Biochemist: Which surface of the target, an HTH marR-type domain-containing protein, does this antibody Fv cover?

The target sequence is: MSHPRKNLDTLIHSPVRFSLMAALQNLEDVDFRFLAELLEVSDSTLSQSLTALSDAGLITIRKEPAGRRVRTWVGLTTEGKDAFARHLATLRAILDAGQETTPSAEPPERTTP

The starting design is: VH: QVQLQESGPGLVKPSETLSLTCTVSGFSISWPLIHWVRQAPGKGLEWLGVILLNGRPVYNTPFTSRLTISVDTSKNQFSLKLSSVTAADTAVYYCARNKNYYLDHWGQGTLVTVSS VL: EIVLTQSPDFQSVTPKEKVTITCRASQSVDDDVHWYQQKPDQSPKLLIKHTSTLESGIPSRFSGSGSGTDFTLTINSLEAEDAATYYCQQSDLFRITFGQGTKLEIK

In silico complex, binder last:
């Protein structure tokens, strides 16, 4: 029986990339600048994180003209939504494995999303 | 279904502090940015401020000395305090959610009257 | 500080006609202007985001255009229920400015 931590998505399991995936889960089609301000990260840090996630097929990046600038929109792919859900389920399994040796009159139920 | 609801006393005496709460509820509760906007009777919309995720407020310049905006994430509540009020502060006060720099959901608003 | 100036302040309009409301910014805001409708005794309602994108559920007779400093909201065949006050809005990061409003009344 393998410990559930072995199923963690190492690409998603970083402070910035996890926070980014969590934000995109709750927001549709998000502006790059808004996302950088929301996550309190530099443009370069955000860009590196988005590139990593895009290369893995977890997010989409779409660029549109905005006057003299280019506006960048970010969203989750279907694969990204599924990968994030599996990562959350893995985190839940790790917590449950830490509690399996503790006797209980009524075991805890699974959390709802 | 995001819902925002303003609450607080409808009547405040001059020179006292106006105190309001915005309670956020619904399907998604990860809204980092709630703005406060007010509207005096028969007048236009006036932005008051916002609190950022790091707890730092951004206030509209005329209000910087009188306005305090705060958040209690454990209760999904955002608070506004405006000190030293006068009749000019009589208005409907709204809270509203920021998404991509626009306000996509607004509370119903609560009228606050400043009167002796 | 970015100032938004709407024109006109007030307009009495005939049903079925085309109505245009303008919003001018004191400096460039690229294409980041948003429009709201407010009916009497109601909260503002988002109509158009990012200059030209209709919010879900908004009738297609509403459209927006512009860039830089000059923006327009157009109602192509006014309906009676469109009598309201309209506001433009921009955001400099999280700092918001509204236009002073344009009130439309039905003739």
């Amino acid at each position: 029986m393998s410990h559930p931590r072995k199923n963690l998505d190492t690409l998603i399991h970083s402070p910035v990339r996890f926070s980014l995936m969590a934000a995109l889960q709750n927001l549709e089609d998000v502006d790059f600048r808004f996302l950088a301000e929301l996550l309190e990260v530099s443009d370069s840090t955000l860009s590196q994180s988005l590139t990593a996630l895009s290369d893995a097929g977890l997010i989409t990046i779409r660029k549109e003209p905005a006057g003299r600038r280019v506006r960048t929109w970010v969203g989750l792919t279907t694969e990204g939504k599924d990968a994030f859900a599996r990562h959350l389920a893995t985190l839940r399994a790790i917590l449950d494995a830490g509690q399996e040796t503790t006797p209980s009159a009524e075991p805890p139920e699974r959390t709802t999303p | 279904q995001v819902q925002l609801q303003e609450s607080g006393p409808g009547l405040v005496k001059p020179s006292e502090t106006l105190s309001l709460t915005c309670t956020v509820s619904g399907f998604s509760i990860s809204w980092p940015l709630i703005h406060w906007v007010r509207q005096a009777p028969g007048k236009g919309l006036e932005w008051l401020g916002v609190i950022l995720l790091n707890g730092r407020p951004v206030y509209n310049t005329p209000f910087t000395s009188r306005l305090t905006i705060s958040v209690d994430t454990s209760k999904n509540q955002f608070s506004l305090k405006l000190s030293s009020v006068t009749a000019a502060d009589t208005a409907v006060y709204y809270c509203a959610r920021n998404k991509n720099y626009y306000l996509d959901h607004w509370g119903q608003g609560t009228l606050v009257t400043v009167s002796s | 500080e970015i100032v938004l100036t709407q024109s006109p302040d007030f307009q009495s309009v005939t049903p079925k006609e085309k109505v245009t409301i303008t919003c001018r910014a004191s400096q460039s805001v690229d294409d980041d202007v948003h429009w709201y409708q407010q009916k009497p005794d109601q909260s503002p309602k988002l109509l158009i985001k990012h200059t030209s994108t209709l919010e879900s559920g908004i009738p297609s007779r509403f459209s927006g255009s512009g860039s830089g400093t000059d923006f327009t909201l157009t109602i192509n065949s006014l309906e009676a229920e469109d009598a309201a006050t309209y506001y433009c809005q921009q955001s400099d990061l999280f700092r918001i400015t509204f236009g002073q409003g344009t009130k439309l009344e039905i003739k």

Structural biologist: It covers a helix bearing F34, E37 and L38, the flanking loops, and strands carrying R69, R71 and W73. Target residues have no prefix, H: and L: mark the binder's heavy and light chains, and numbering is sequential along each chain. All structures and effects on binding are a prediction model's presumably reasonable guesses, not measurements.

Biochemist: What do H:N54G and H:Y101G do in the first round?

Structural biologist: The pair ranks level with the start, which remains the incumbent. H:N54 rests against E40 and H:Y101 against F34, and the glycines give up nearly all of that. L:L93 gains contact with R33, which may compensate.

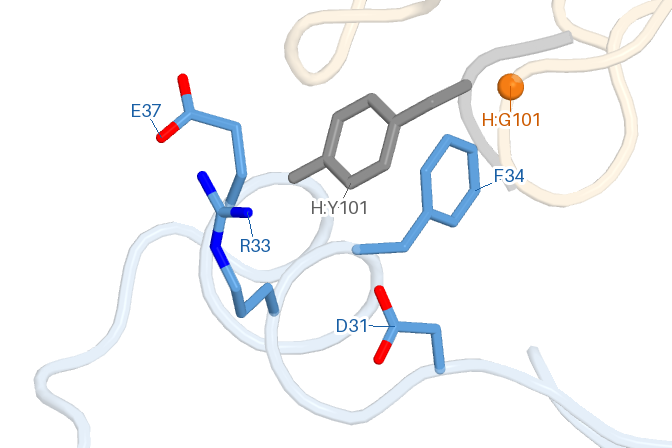
H:Y101G near target D31, R33, F34 and E37, with the old side chain gray, the new one orange and target residues blue. Throughout, dashed lines are the polar contacts of just the one model drawn; the text follows the consensus of the predictions, so the two can differ.

Biochemist: What about H:K99L, in CDR-H3?

Structural biologist: It outperforms the start in silico and becomes the incumbent. The lysine grazes E28 and F34, while the leucine grazes L27 and F34, nonpolar neighbours that probably suit it better. Elsewhere, H:Y101 gains contact with R33, and L:H50 with R71.

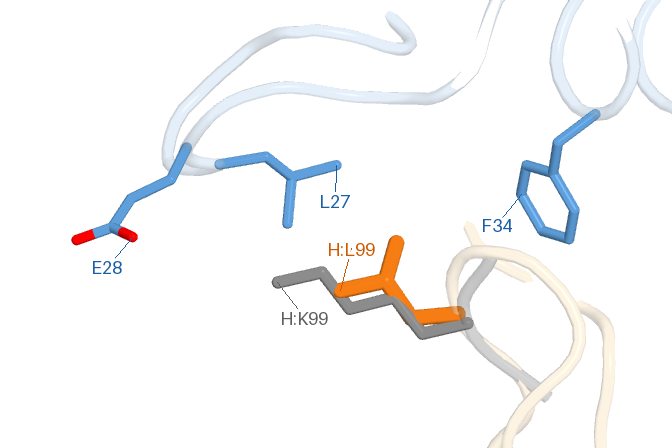
H:K99L beside target L27, E28 and F34.

Biochemist: And L:L93K, in CDR-L3?

Structural biologist: The predicted effect is positive, so it is carried forward. Both side chains lie against E37, but lysine plausibly complements that acid's charge. H:W31 also settles against S19, A22 and L39.

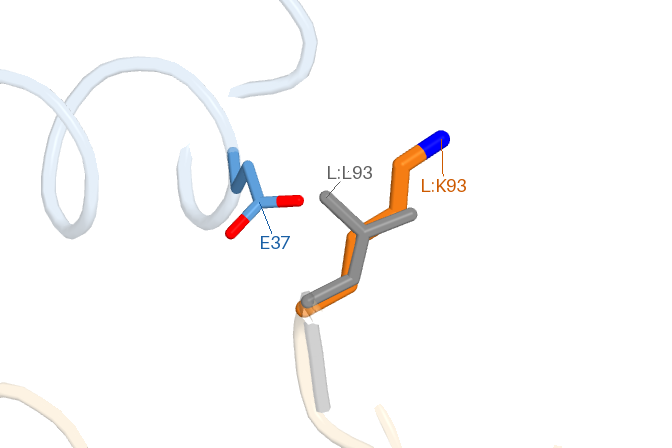
L:L93K beside target E37.

Biochemist: How do H:N98D and L:D31E fare together?

Structural biologist: They rank lower than the incumbent. Either residue at H:98 only brushes F34, while L:E31 keeps the A66 contact and adds a hydrogen bond to the G67 backbone. However, H:W31 leaves S19 and L39, and H:L33 leaves F34. That lost packing may outweigh the new bond, though neither mutation can be blamed alone.

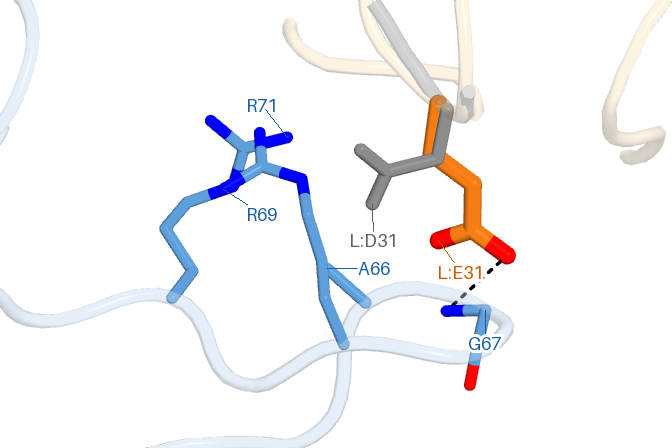
L:D31E with target A66, G67, R69 and R71.

Biochemist: What happens with L:R95L?

Structural biologist: The ranking is essentially unchanged, and the incumbent stays. Neither side chain keeps a lasting contact with the target, which may be why removing this charge matters little.

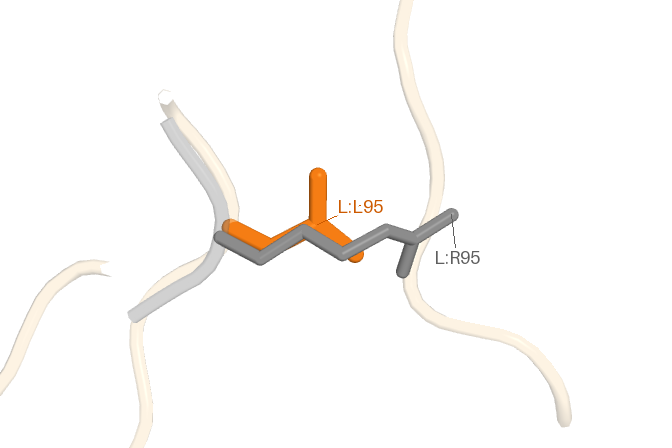
L:R95L, with no target residue close enough to draw.

Biochemist: And H:L53K, in CDR-H2?

Structural biologist: That variant is expected to be a far weaker binder. Lysine still reaches L38, as leucine does, but its charge is probably poorly accommodated beside that hydrophobic side chain. H:L33 also loses F34, and the salt bridge from L:D30 to R69 disappears.

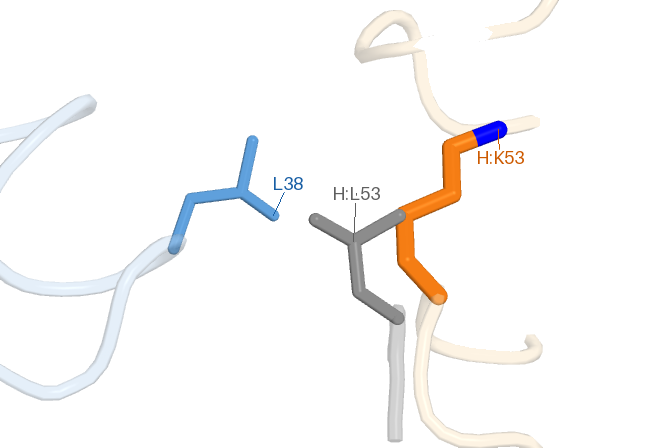
H:L53K beside target L38.

Biochemist: What does the round with H:L99Y and L:D32F show?

Structural biologist: The modelled interface deteriorates. H:Y99 keeps the L27 contact, adds V30 and hydrogen-bonds to the D29 backbone. L:F32, though, trades salt bridges with R33 and R71 for packing against A66 and R71, and contacts slip elsewhere, including H:N100 with W73. Losing the charge pairing is a plausible cause, but the mutations are not tested apart.

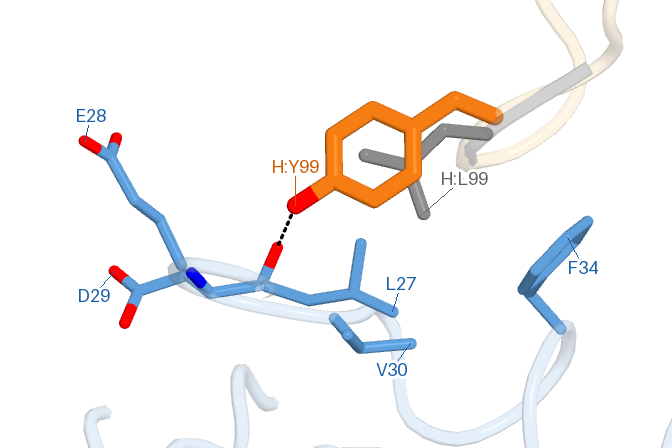
H:L99Y among target L27, E28, D29, V30 and F34.

Biochemist: What about H:Y101G alone, on the current incumbent?

Structural biologist: It underperforms in silico. By now the tyrosine lies against R33, F34 and E37, hydrogen-bonding to E37 and to the backbone of R33 and F34. Glycine merely skims F34, L:K93 loses E37, and L:D92 ends up near that like-charged residue. The tyrosine does more here than in the starting design, which may explain the contrast with the first round.

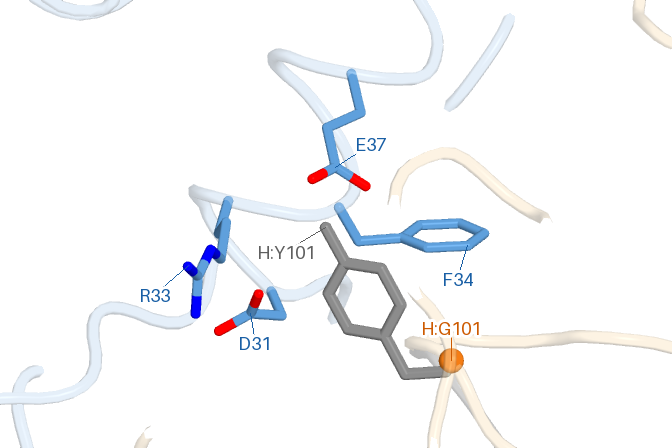
H:Y101G with target D31, R33, F34 and E37.

Biochemist: How does L:K93Y compare?

Structural biologist: Its predicted effect is negative. Tyrosine still meets E37, while H:N100 loses W73. Leucine, lysine and tyrosine all reach E37, so lysine's advantage seems to lie in its positive charge.

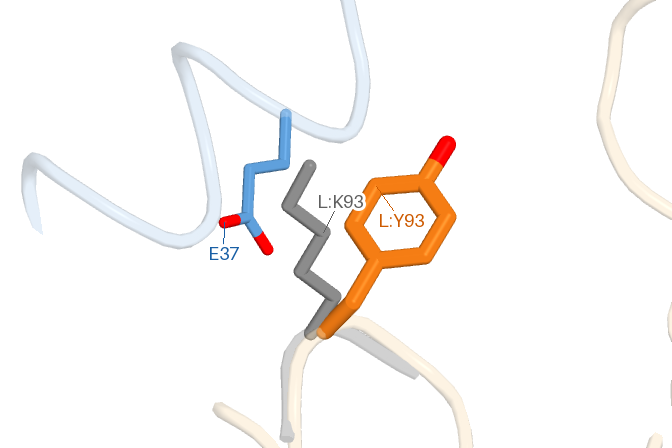
L:K93Y beside target E37.

Biochemist: And H:S30T with L:H50N?

Structural biologist: This pair ranks higher and forms the new incumbent. Neither serine nor threonine at H:30 holds a target contact here. In CDR-L2, the asparagine keeps histidine's contact with R71 but drops W73, and H:W31 comes away from S19, A22 and A23. These contacts don't explain the gain, and neither mutation can take sole credit.

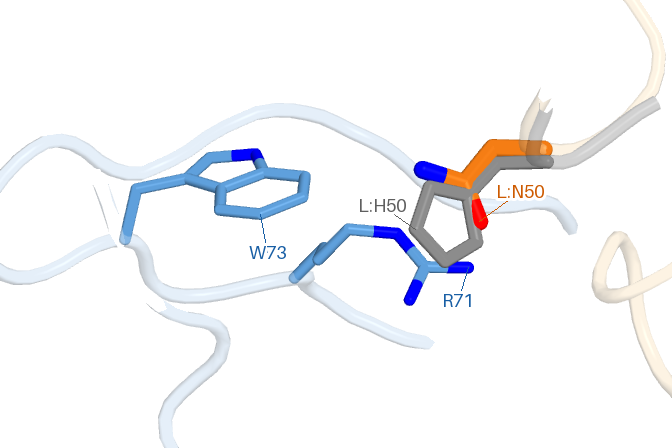
L:H50N beside target R71 and W73.

Biochemist: What does H:N54Y do?

Structural biologist: The predicted effect is neutral, so asparagine stays. Tyrosine retains the hydrogen bond to E40 and also leans against it, but H:L53 loses L38, perhaps cancelling any benefit.

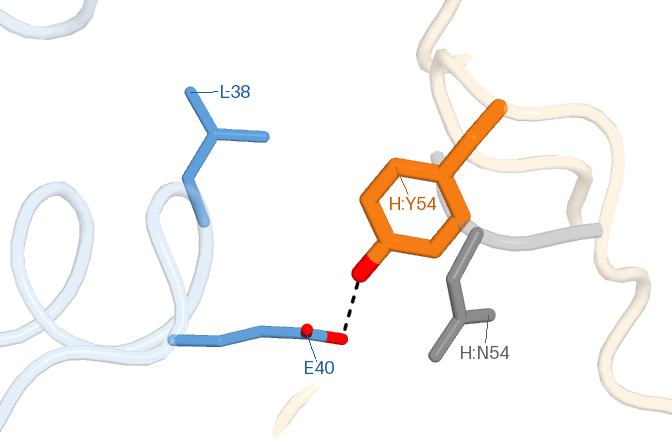
H:N54Y near target L38 and E40.

Biochemist: How about H:N100G with L:D32Y?

Structural biologist: The modelled interface deteriorates sharply, and the binder shifts position. H:N100 hydrogen-bonds to the backbone of D29 and D31 and nestles against V30, D31 and W73, whereas glycine only grazes F34. L:Y32 replaces salt bridges to R33, R69 and R71 with packing against R71 and W73. H:Y101 also loses its bonds to the helix backbone. New contacts from H:W31 and L:D30 apparently cannot offset the combined loss.

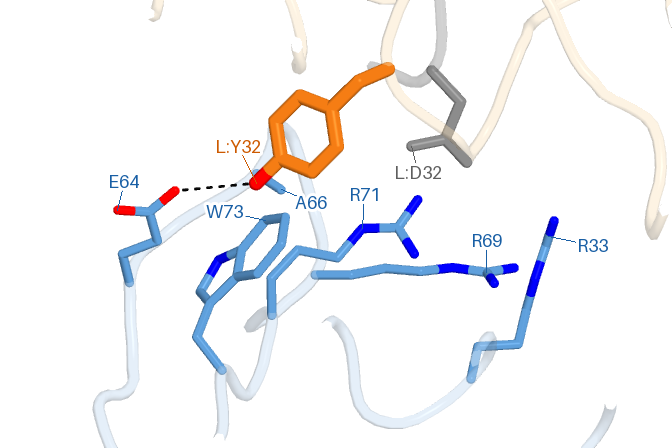
L:D32Y with target R33, E64, A66, R69, R71 and W73.

Biochemist: And H:N54S?

Structural biologist: It ranks about even with the incumbent and is not kept. Serine loses the hydrogen bond and scarcely reaches E40, while H:W31 picks up A23 and L38. The bond to E40 looks dispensable.

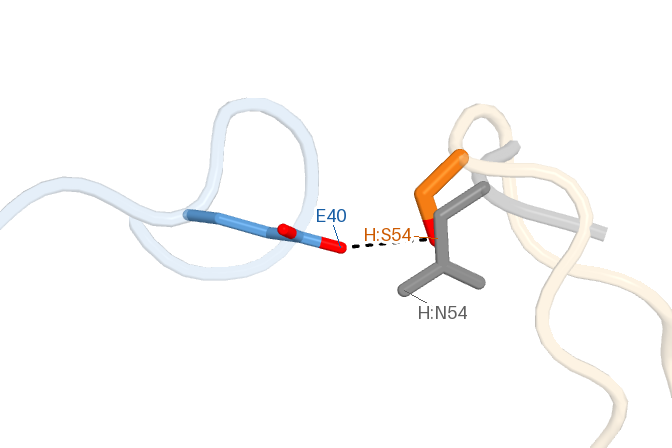
H:N54S beside target E40.

Biochemist: What comes of H:L99I?

Structural biologist: Predicted binding is much the same, and leucine stays. Isoleucine keeps L27 but not F34, and H:Y101 loses its bond to the F34 backbone. Either aliphatic side chain seems adequate beside L27.

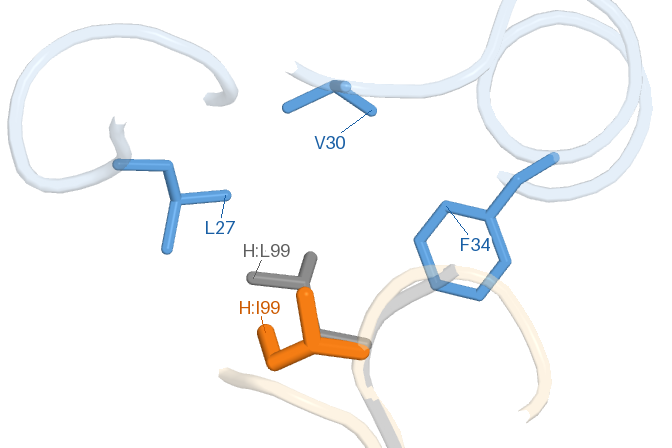
H:L99I near target L27, V30 and F34.

Biochemist: What about L:N50D with L:F94W?

Structural biologist: Together they underperform in silico. L:D50 turns the R71 contact into a salt bridge, and L:W94 adds L38 to phenylalanine's contacts with F34 and E37. L:D30 gains a backbone hydrogen bond with R69, but L:D31 loses A66 and its bridge to R71, and L:D32 its bridge to R69. The extra acid may compete for the arginines, or the larger ring may displace the light chain.

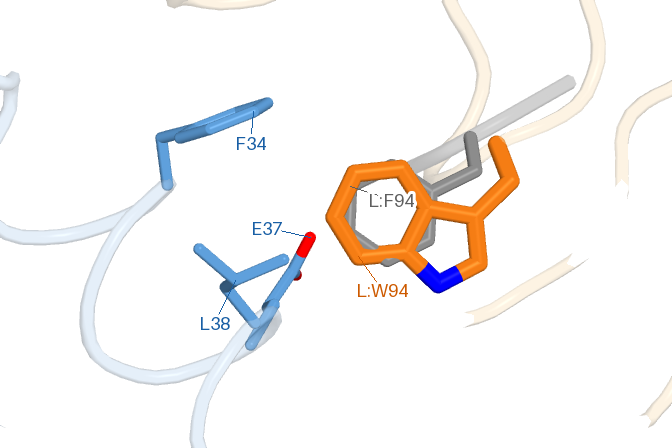
L:F94W against target F34, E37 and L38.

Biochemist: And H:Y101A with L:F94I?

Structural biologist: That variant ranks far lower. In the incumbent both rings lie against F34, with H:Y101 hydrogen-bonding to the helix and L:F94 also meeting E37. The variant cannot be placed reliably on the target, so its contacts are unknown. Removing both rings plausibly leaves too little to hold the helix.

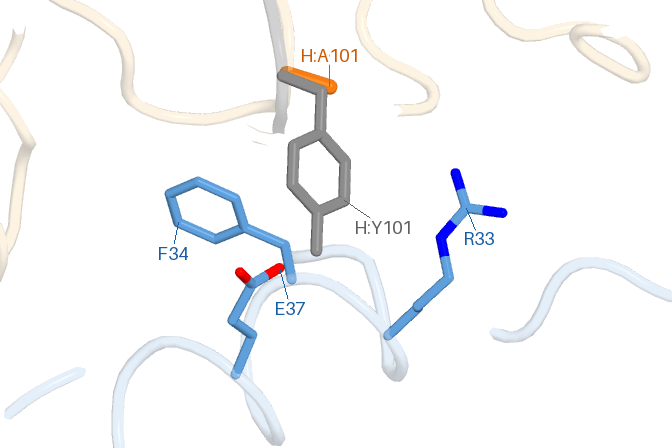
H:Y101A, laid onto the earlier design's pose, with target R33, F34 and E37.

Biochemist: Which design ranks highest overall?

Structural biologist: The one carrying H:S30T, H:K99L, L:H50N and L:L93K. It is expected to be a far stronger binder than the start, and its interface is predicted with confidence.

Its sequence is: VH: QVQLQESGPGLVKPSETLSLTCTVSGFSITWPLIHWVRQAPGKGLEWLGVILLNGRPVYNTPFTSRLTISVDTSKNQFSLKLSSVTAADTAVYYCARNLNYYLDHWGQGTLVTVSS VL: EIVLTQSPDFQSVTPKEKVTITCRASQSVDDDVHWYQQKPDQSPKLLIKNTSTLESGIPSRFSGSGSGTDFTLTINSLEAEDAATYYCQQSDKFRITFGQGTKLEIK

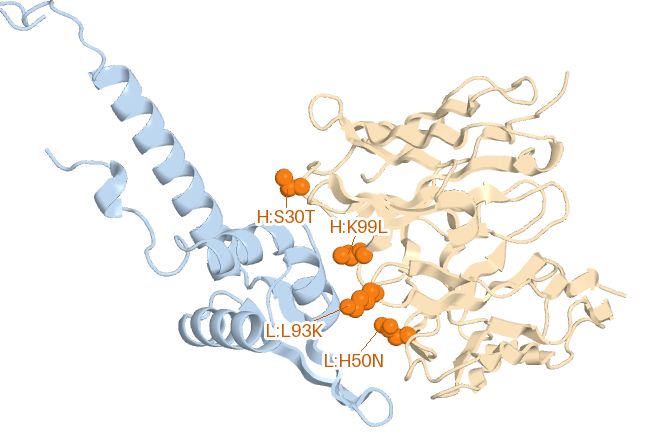
The whole final complex, with the target pale blue, the binder pale orange and side chains that differ from the start as orange spheres.

Biochemist: So what does this target want from a binder?

Structural biologist: The predictions favor aromatic rings at H:101 and L:94 around F34, with the tyrosine at H:101 also hydrogen-bonding to the helix. They favor aliphatic side chains at H:53 by L38 and H:99 by L27, and lysine at L:93 by E37. The top design also uses H:N100 to hold the backbone of D29 and D31, and L:D30, L:D31 and L:D32 to pair with the arginines. The case for those residues, and for L:F94, rests on contacts and paired mutations. H:54 and L:95 tolerate the substitutions tried.

The predictions argue against lysine at H:53, stripping the side chains from H:100 or H:101, and swapping the acid at L:32 for a ring, although the H:100 and L:32 changes appear only in pairs. They also discourage gaining a local contact at the expense of packing and salt bridges elsewhere.